# Nanobody variants against phage P2 GpU

The target is a phage P2 GpU protein from Planctomycetia, possibly a single domain of it. Its binding site is a surface of beta strands and adjoining loops, with both hydrophobic and charged side chains.

Target sequence: MVTYDGNNIFGAAVQLQHVTHPSAQQLNAFFGVSGSQALYGGGRGRMFLIRGILLGRTVADLNAAEASIRGFADGQARVLVDPQGRAWPNVIFRGEYIPDGRGPLATAGGWAQPYRAVFHGLT

Starting nanobody (VHH) sequence: EVQLVESGGGLVQPGGSLRLSCAASGFTISSFNMGWFRQAPGQEREFVALIYRSGGYADYEDSAKGRFTISRDNAKNTVYLQMNSLKPEDTGVYFCAANFLDTYIEEAFDYWGQGTQVTVSS

Predicted structure:
């Protein structure tokens, strides 16, 4: 089960891909979170692409599920646990979330929202 | 309607240079991370370069560092890849791509061009 800071926020059918962050050439200083700059010293963090389906019995429940993910965009690094149970420390969410398609899909059990999100490992 | 159209590919000798262009229509590139991928015959498509929407920061795959420069001209809605010191292993079809997410993972990209052929051969 994929979790972030011990929270099961990703819904159903969760897929997780990850790659090592490439070494960057920085022409100007970035404003914001400094995680990508920490990779210049030869070490590489990771980028995690998460795809899943948020579920809700009502549209309000679905909106709350989305808000649970978006609420982690607070600058705090946390532990991401992947589908194999491997724990990745120092992972930050910068609010990079996109609902896919035209909007929520009606289902027999309520509502579904496919999505993609990116999380960044600082180390 | 969103389109990305690559140009500037061609045949070049090893050590030569090419400049690829990617003209975008139907959206404003300043709102997107813009990237280049390449695919050699019989190989998986691989990341080359990504320029972030937030300014002068770019990521490169290891073999491209120091030889390739990605840039953007928001006024022309165009992204460029300047390729110098080209090697036969740089041969392939080069694709321009756009996404909202700060990653080079291919599945995060929403918009893709049709590609332009680059051939480095003596």
């Amino acid at each position: 089960m994929v979790t972030y800071d011990g929270n099961n926020i990703f819904g159903a059918a969760v897929q997780l891909q990850h790659v090592t962050h490439p070494s960057a050439q920085q022409l100007n200083a970035f404003f914001g979170v400094s995680g990508s700059q920490a990779l210049y010293g030869g070490g590489r963090g990771r980028m995690f692409l998460i795809r899943g389906i948020l579920l809700g019995r009502t549209v309000a429940d679905l909106n709350a599920a989305e808000a649970s993910i978006r609420g982690f965009a607070d600058g705090q690094a946390r532990v991401l646990v992947d589908p194999q149970g491997r724990a990745w420390p120092n992972v930050i969410f910068r609010g990079e979330y996109i609902p896919d398609g035209r909007g929520p899909l009606a289902t027999a059990g309520g509502w579904a929202q496919p999505y993609r999100a990116v999380f960044h490992g600082l180390t | 309607e969103v389109q990305l159209v690559e140009s500037g590919g061609g045949l070049v000798q090893p050590g030569g240079s090419l400049r690829l262009s990617c003209a975008a229509s139907g959206f404003t590139i300043s709102s997107f991370n813009m990237g280049w991928f390449r695919q050699a015959p019989g190989q998986e498509r691989e990341f080359v370069a990504l320029i972030y929407r937030s300014g002068g920061y770019a990521d490169y795959e290891d073999s491209a560092k120091g030889r390739f420069t990605i840039s953007r001209d928001n006024a022309k809605n165009t992204v460029y890849l300047q390729m110098n010191s080209l090697k036969p292993e740089d041969t392939g079809v080069y694709f321009c791509a756009a996404n909202f997410l700060d990653t080079y993972i291919e599945e995060a990209f929403d918009y893709w061009g049709q590609g332009t052929q680059v051939t480095v051969s003596s």

All structures and binding effects described here are computed predictions rather than laboratory measurements. Numbering is sequential along each chain and follows no antibody scheme. Every change is made in the binder, and each design is compared with its parent, the best design so far.

## 1. Leucine 101 to tyrosine

Predicted binding after changing leucine 101 to tyrosine is far worse than the parent's. In the binder's CDR3 loop, Leu101 rests against target Glu96, Ile98 and Val118, whereas the variant has no reliable placement. Tyrosine's bulk or its hydroxyl may fit this largely nonpolar patch poorly.

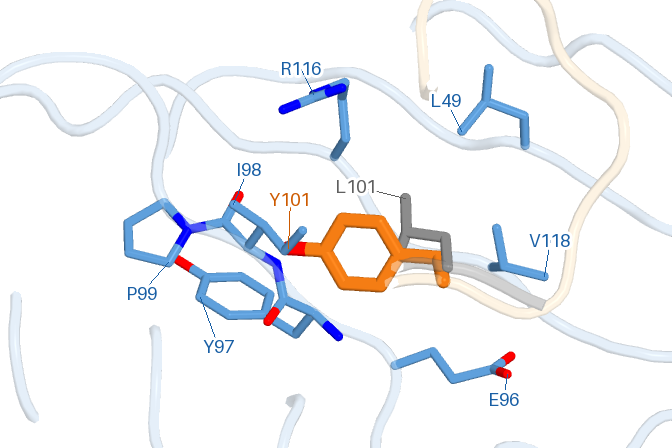
Leucine 101 to tyrosine, overlaid on the parent's pose, with the old side chain gray, the new one orange and target residues, including Glu96, Ile98 and Val118, blue. Only one of the repeated predictions is pictured each time, with dashes for its possible hydrogen bonds; the text follows the consensus of the predictions, so the two can differ.

## 2. Glycine 56 to leucine and aspartate 110 to tyrosine

With glycine 56 changed to leucine and aspartate 110 to tyrosine, the binder is expected to bind far worse. Gly56 in CDR2 has no stable target contact, while Asp110 in CDR3 forms a salt bridge with target Arg116. The variant's binding position is uncertain. Losing the charge pair is a plausible cause, although leucine could also strain CDR2.

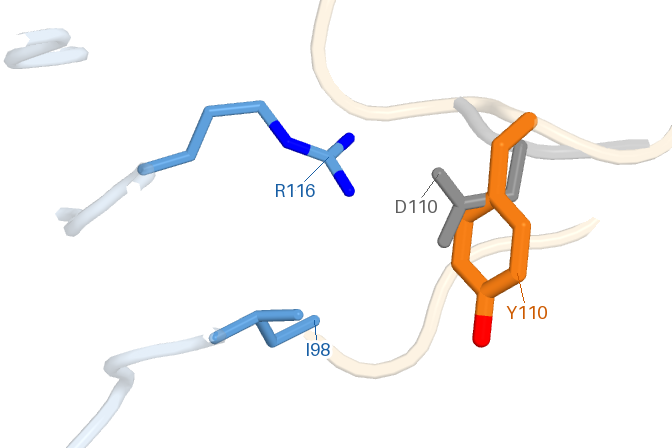
Aspartate 110 to tyrosine, overlaid on the parent's pose near target Ile98 and Arg116.

## 3. Tyrosine 57 to serine and leucine 101 to glutamine

The computed effect of tyrosine 57 to serine with leucine 101 to glutamine is strongly unfavorable. In the parent, Tyr57 in CDR2 lies against target Gln26, and Leu101 covers the patch around target Ile98. No dependable complex emerges for the variant. Serine removes a ring and glutamine puts a polar amide on a hydrophobic surface, so either could contribute.

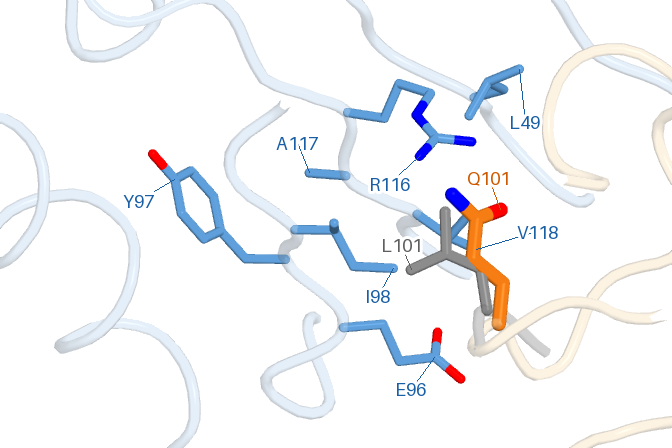
Leucine 101 to glutamine, overlaid on the parent's pose near target Glu96, Ile98 and Val118.

## 4. Aspartate 110 to tyrosine

Aspartate 110 to tyrosine alone sends predicted binding sharply downward. Neutral tyrosine cannot keep the salt bridge to target Arg116, and the binder finds no settled position. This change is enough to account for the loss in design 2, and suggests that the position needs a negative charge, a small side chain or both.

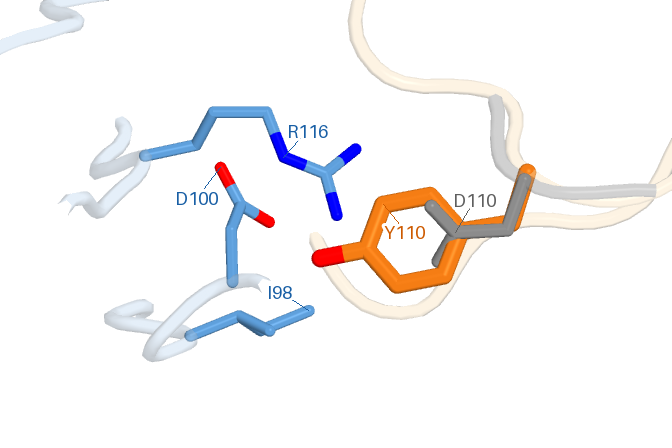
Aspartate 110 to tyrosine, overlaid on the parent's pose near target Ile98, Asp100 and Arg116.

## 5. Glutamate 107 to histidine and alanine 108 to tryptophan

Once glutamate 107 is changed to histidine and alanine 108 to tryptophan, the modelled interaction is severely undermined. In the parent's CDR3, Glu107 hydrogen bonds to target Gln17 and lies against target Arg51. Ala108 sits on target Leu49 and has a backbone hydrogen bond to target Arg116. The variant cannot be placed reliably, perhaps because histidine lacks the negative charge or because tryptophan crowds alanine's space.

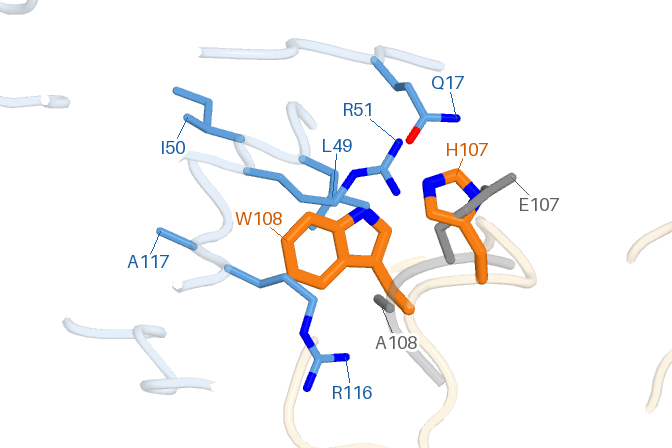
Glutamate 107 to histidine and alanine 108 to tryptophan, overlaid on the parent's pose near target Gln17, Leu49, Arg51 and Arg116.

## 6. Glutamate 107 to tyrosine and phenylalanine 109 to aspartate

According to the prediction, glutamate 107 to tyrosine with phenylalanine 109 to aspartate greatly diminishes binding. The acid beside target Gln17 and Arg51 is again removed, and the complex is poorly defined. Binder Phe109 only grazes target Arg116, but its ring may support CDR3, so neither change can be singled out.

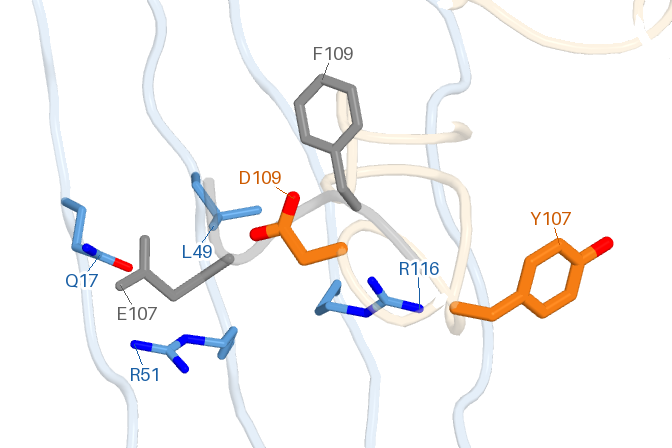
Glutamate 107 to tyrosine and phenylalanine 109 to aspartate, overlaid on the parent's pose near target Gln17, Arg51 and Arg116.

## 7. Leucine 101 to tyrosine and isoleucine 105 to leucine

Computed binding after leucine 101 to tyrosine and isoleucine 105 to leucine is far below the parent's. Ile105 in CDR3 normally nestles among target Gln17, Val19, Met47 and Leu49, but this variant has no trustworthy pose. Since Tyr101 alone gives a large loss, the result shows only that Leu105 does not rescue it.

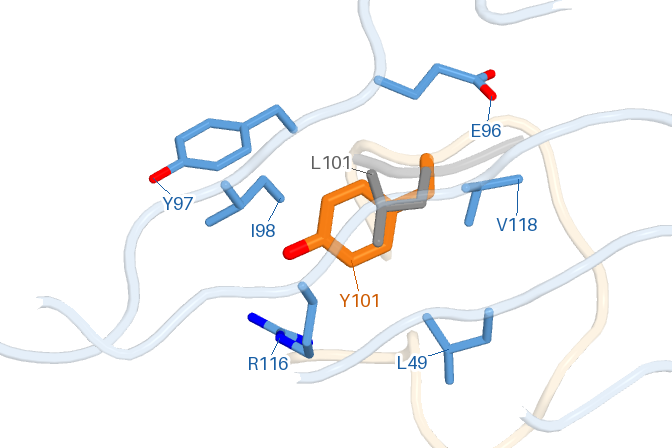
Leucine 101 to tyrosine, overlaid on the parent's pose near target Leu49, Glu96, Ile98 and Val118.

## 8. Asparagine 99 to threonine

With asparagine 99 changed to threonine, the binder is expected to bind better. Neither residue makes a lasting target contact from this CDR3 position, and a salt bridge between binder framework Asp62 and target Arg44 disappears. The contacts do not explain the gain, though beta-branched threonine may steady the base of the loop. This design becomes the parent.

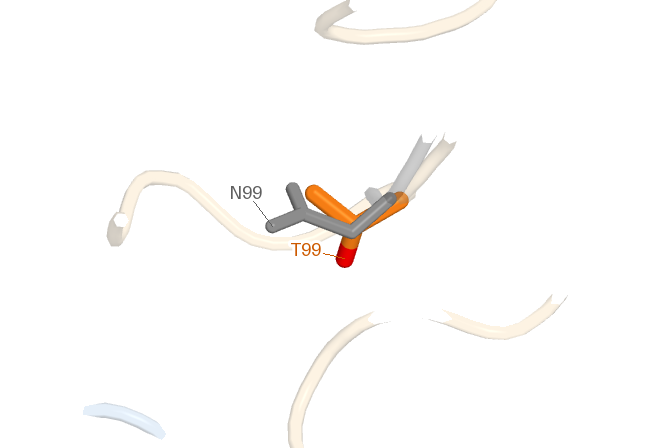
Asparagine 99 to threonine, with no target residue near enough to be drawn.

## 9. Tyrosine 57 to serine and tyrosine 104 to aspartate

The predicted effect of tyrosine 57 to serine with tyrosine 104 to aspartate is highly unfavorable. In this parent, Tyr57 touches target Phe30. Tyr104 in CDR3 lies across target Val19, Pro22 and Met47 and hydrogen bonds to the backbone of target Thr20. The variant lacks a convincing placement. A short, charged aspartate probably suits that hydrophobic surface poorly, but Ser57 may share the blame.

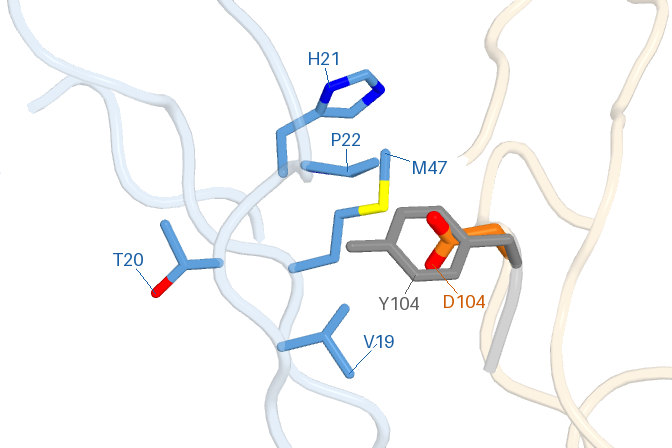
Tyrosine 104 to aspartate, overlaid on the parent's pose near target Val19, Thr20, Pro22 and Met47.

## 10. Phenylalanine 100 to glutamate and tyrosine 104 to phenylalanine

Phenylalanine 100 to glutamate with tyrosine 104 to phenylalanine moves predicted binding upward. Glu100 in CDR3 leans on target Ile98, as Phe100 does in the parent. Phe104 gives up the hydrogen bond to target Thr20 but still covers target Val19, Pro22 and Met47, suggesting that the ring matters more than the hydroxyl. No new contact explains the gain, and neither change is tested alone. Both are carried forward alongside Thr99.

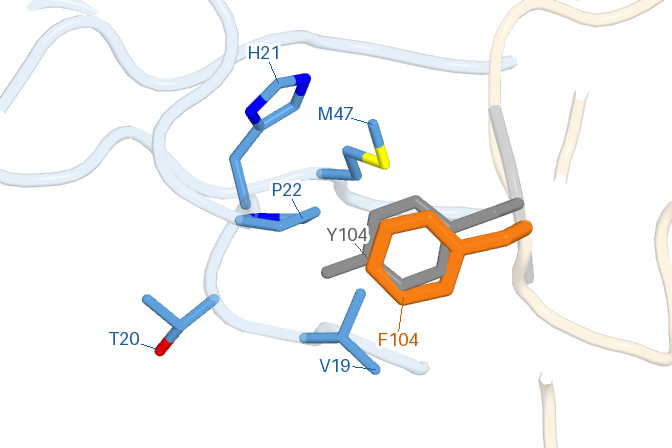
Tyrosine 104 to phenylalanine beside target Val19, Thr20, Pro22 and Met47.

## 11. Phenylalanine 104 to proline and isoleucine 105 to valine

Once phenylalanine 104 is changed to proline and isoleucine 105 to valine, the computed interaction is much weaker. The parent's two residues together cover target Gln17, Val19, Pro22, Met47 and Leu49, while the variant's placement is doubtful. Both replacements offer less hydrophobic surface, and proline may also distort the loop.

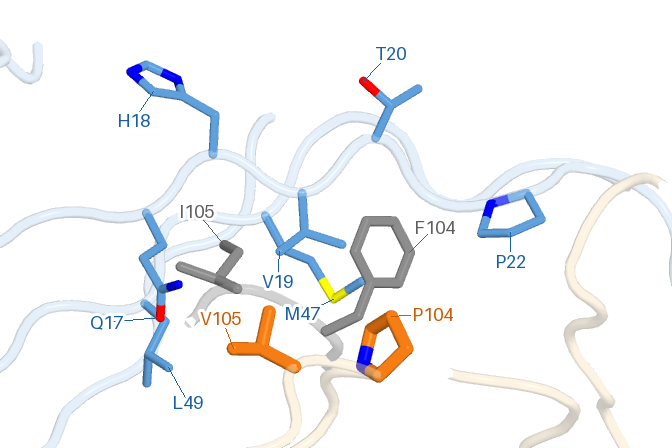
Phenylalanine 104 to proline and isoleucine 105 to valine near target Gln17, Val19, Pro22, Met47 and Leu49.

## 12. Glutamate 107 to phenylalanine

As modelled, glutamate 107 to phenylalanine greatly diminishes binding. Glu107 hydrogen bonds to target Gln17, rests on target Arg51 and has a backbone hydrogen bond to target Arg116. With phenylalanine, no clear binding mode remains. This isolated change suggests that a bulky, nonpolar ring is a poor match for that polar, positively charged corner.

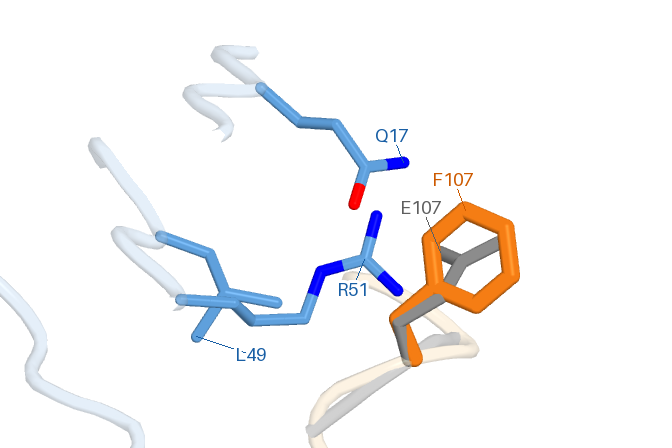
Glutamate 107 to phenylalanine, overlaid on the parent's pose near target Gln17, Leu49 and Arg51.

## 13. Phenylalanine 104 to tyrosine and aspartate 110 to isoleucine

Predicted binding after phenylalanine 104 to tyrosine and aspartate 110 to isoleucine is far worse than the parent's. Binder Asp110 pairs with target Arg116 despite the nearby negative charge of target Asp100, and the variant has no dependable pose. Tyr104 fits the patch around target Val19 in earlier parents, so losing the salt bridge is the likelier cause.

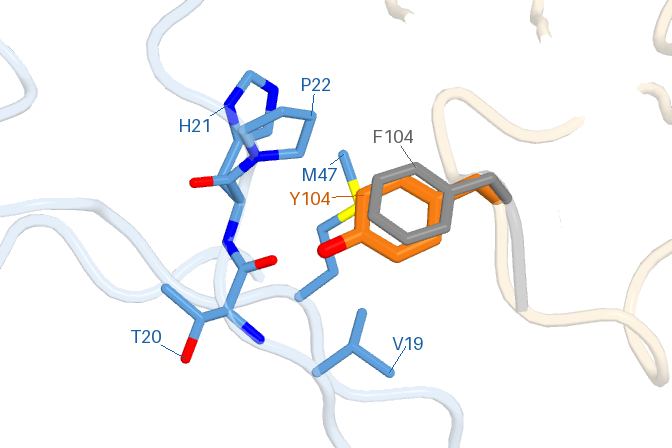
Phenylalanine 104 to tyrosine, overlaid on the parent's pose near target Val19, Thr20, Pro22 and Met47.

## 14. Tyrosine 57 to histidine and glutamate 107 to aspartate

With tyrosine 57 changed to histidine and glutamate 107 to aspartate, the binder is expected to bind far worse. Tyr57 has no consistent contact in this parent, and His57 only brushes target Ala24, Asn28, Ser36 and Gln37. Asp107 keeps the hydrogen bond to target Gln17 and gains a salt bridge with target Arg51, but loses the backbone bond to target Arg116.

The binder also shifts, so its Asp102 loses a backbone hydrogen bond to target Glu96 and its Thr103 leaves target Met47. The shorter acid may pull CDR3 out of place, although His57 could contribute.

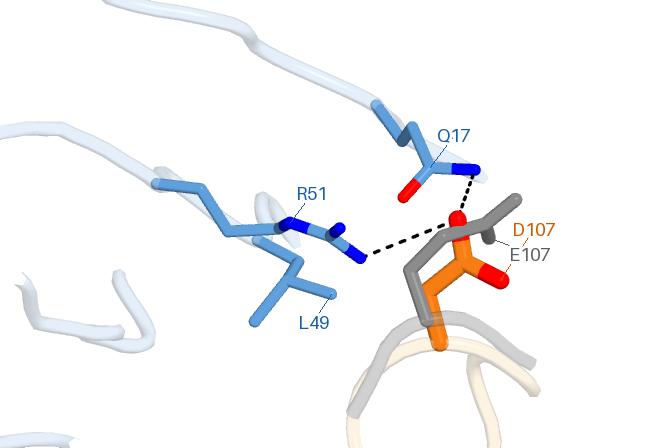
Glutamate 107 to aspartate beside target Gln17, Leu49 and Arg51.

## 15. Leucine 101 to phenylalanine and phenylalanine 104 to tyrosine

The computed effect of leucine 101 to phenylalanine with phenylalanine 104 to tyrosine is favorable. Phe101 keeps leucine's contacts with target Glu96, Ile98 and Val118 and also reaches target Arg116 and Ala117. Tyr104 retains the ring's packing and restores the hydrogen bond to the backbone of target Thr20. Either could supply the gain, and both are kept. The fit of Phe101 suggests that the hydroxyl is the problem in design 1, although the parents differ.

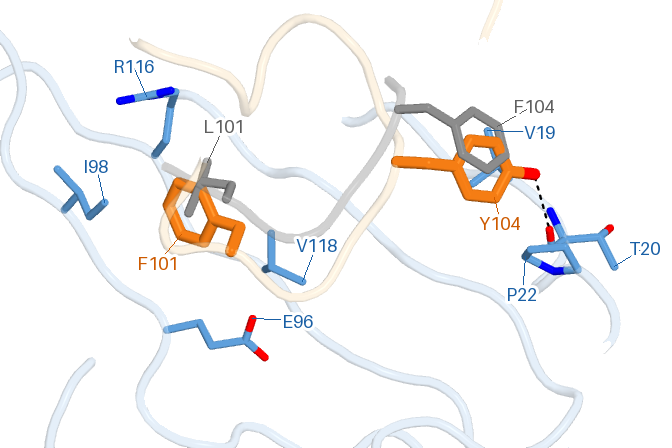
Leucine 101 to phenylalanine and phenylalanine 104 to tyrosine among target Val19, Thr20, Pro22, Glu96, Ile98, Arg116 and Val118.

## The final design

Design 15 is the best of the series, with predicted binding far better than the start's and a confidently modelled interface. It carries asparagine 99 to threonine, phenylalanine 100 to glutamate and leucine 101 to phenylalanine, with position 104 back at tyrosine.

Final sequence: EVQLVESGGGLVQPGGSLRLSCAASGFTISSFNMGWFRQAPGQEREFVALIYRSGGYADYEDSAKGRFTISRDNAKNTVYLQMNSLKPEDTGVYFCAATEFDTYIEEAFDYWGQGTQVTVSS

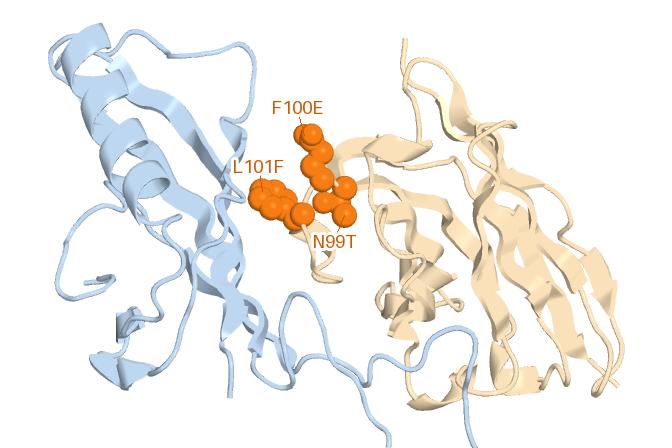
The final complex, with the target pale blue, the binder pale orange and the side chains that differ from the start as orange spheres.

## What this target wants

The predictions favor an interface carried by CDR3, with a hydrophobic center. Binder position 101 suits phenylalanine or leucine against target Ile98 and Val118. Position 104 suits tyrosine or phenylalanine over target Val19, Pro22 and Met47. Binder Ile105 and Ala108 cover target Leu49, though neither is varied alone.

Around that center, the predictions favor binder Glu107 beside target Gln17 and Arg51, and binder Asp110 paired with target Arg116. Binder Asp102, never varied, pairs with target Arg94 in the final complex. Threonine is preferred to asparagine at binder position 99, and glutamate is accepted at 100.

The clearest changes to avoid in the binder are tyrosine at 101 or 110 and phenylalanine at 107. Designs that remove the ring at 104, enlarge 108 or shorten the acid at 107 are also predicted to bind far worse, though each carries a second change.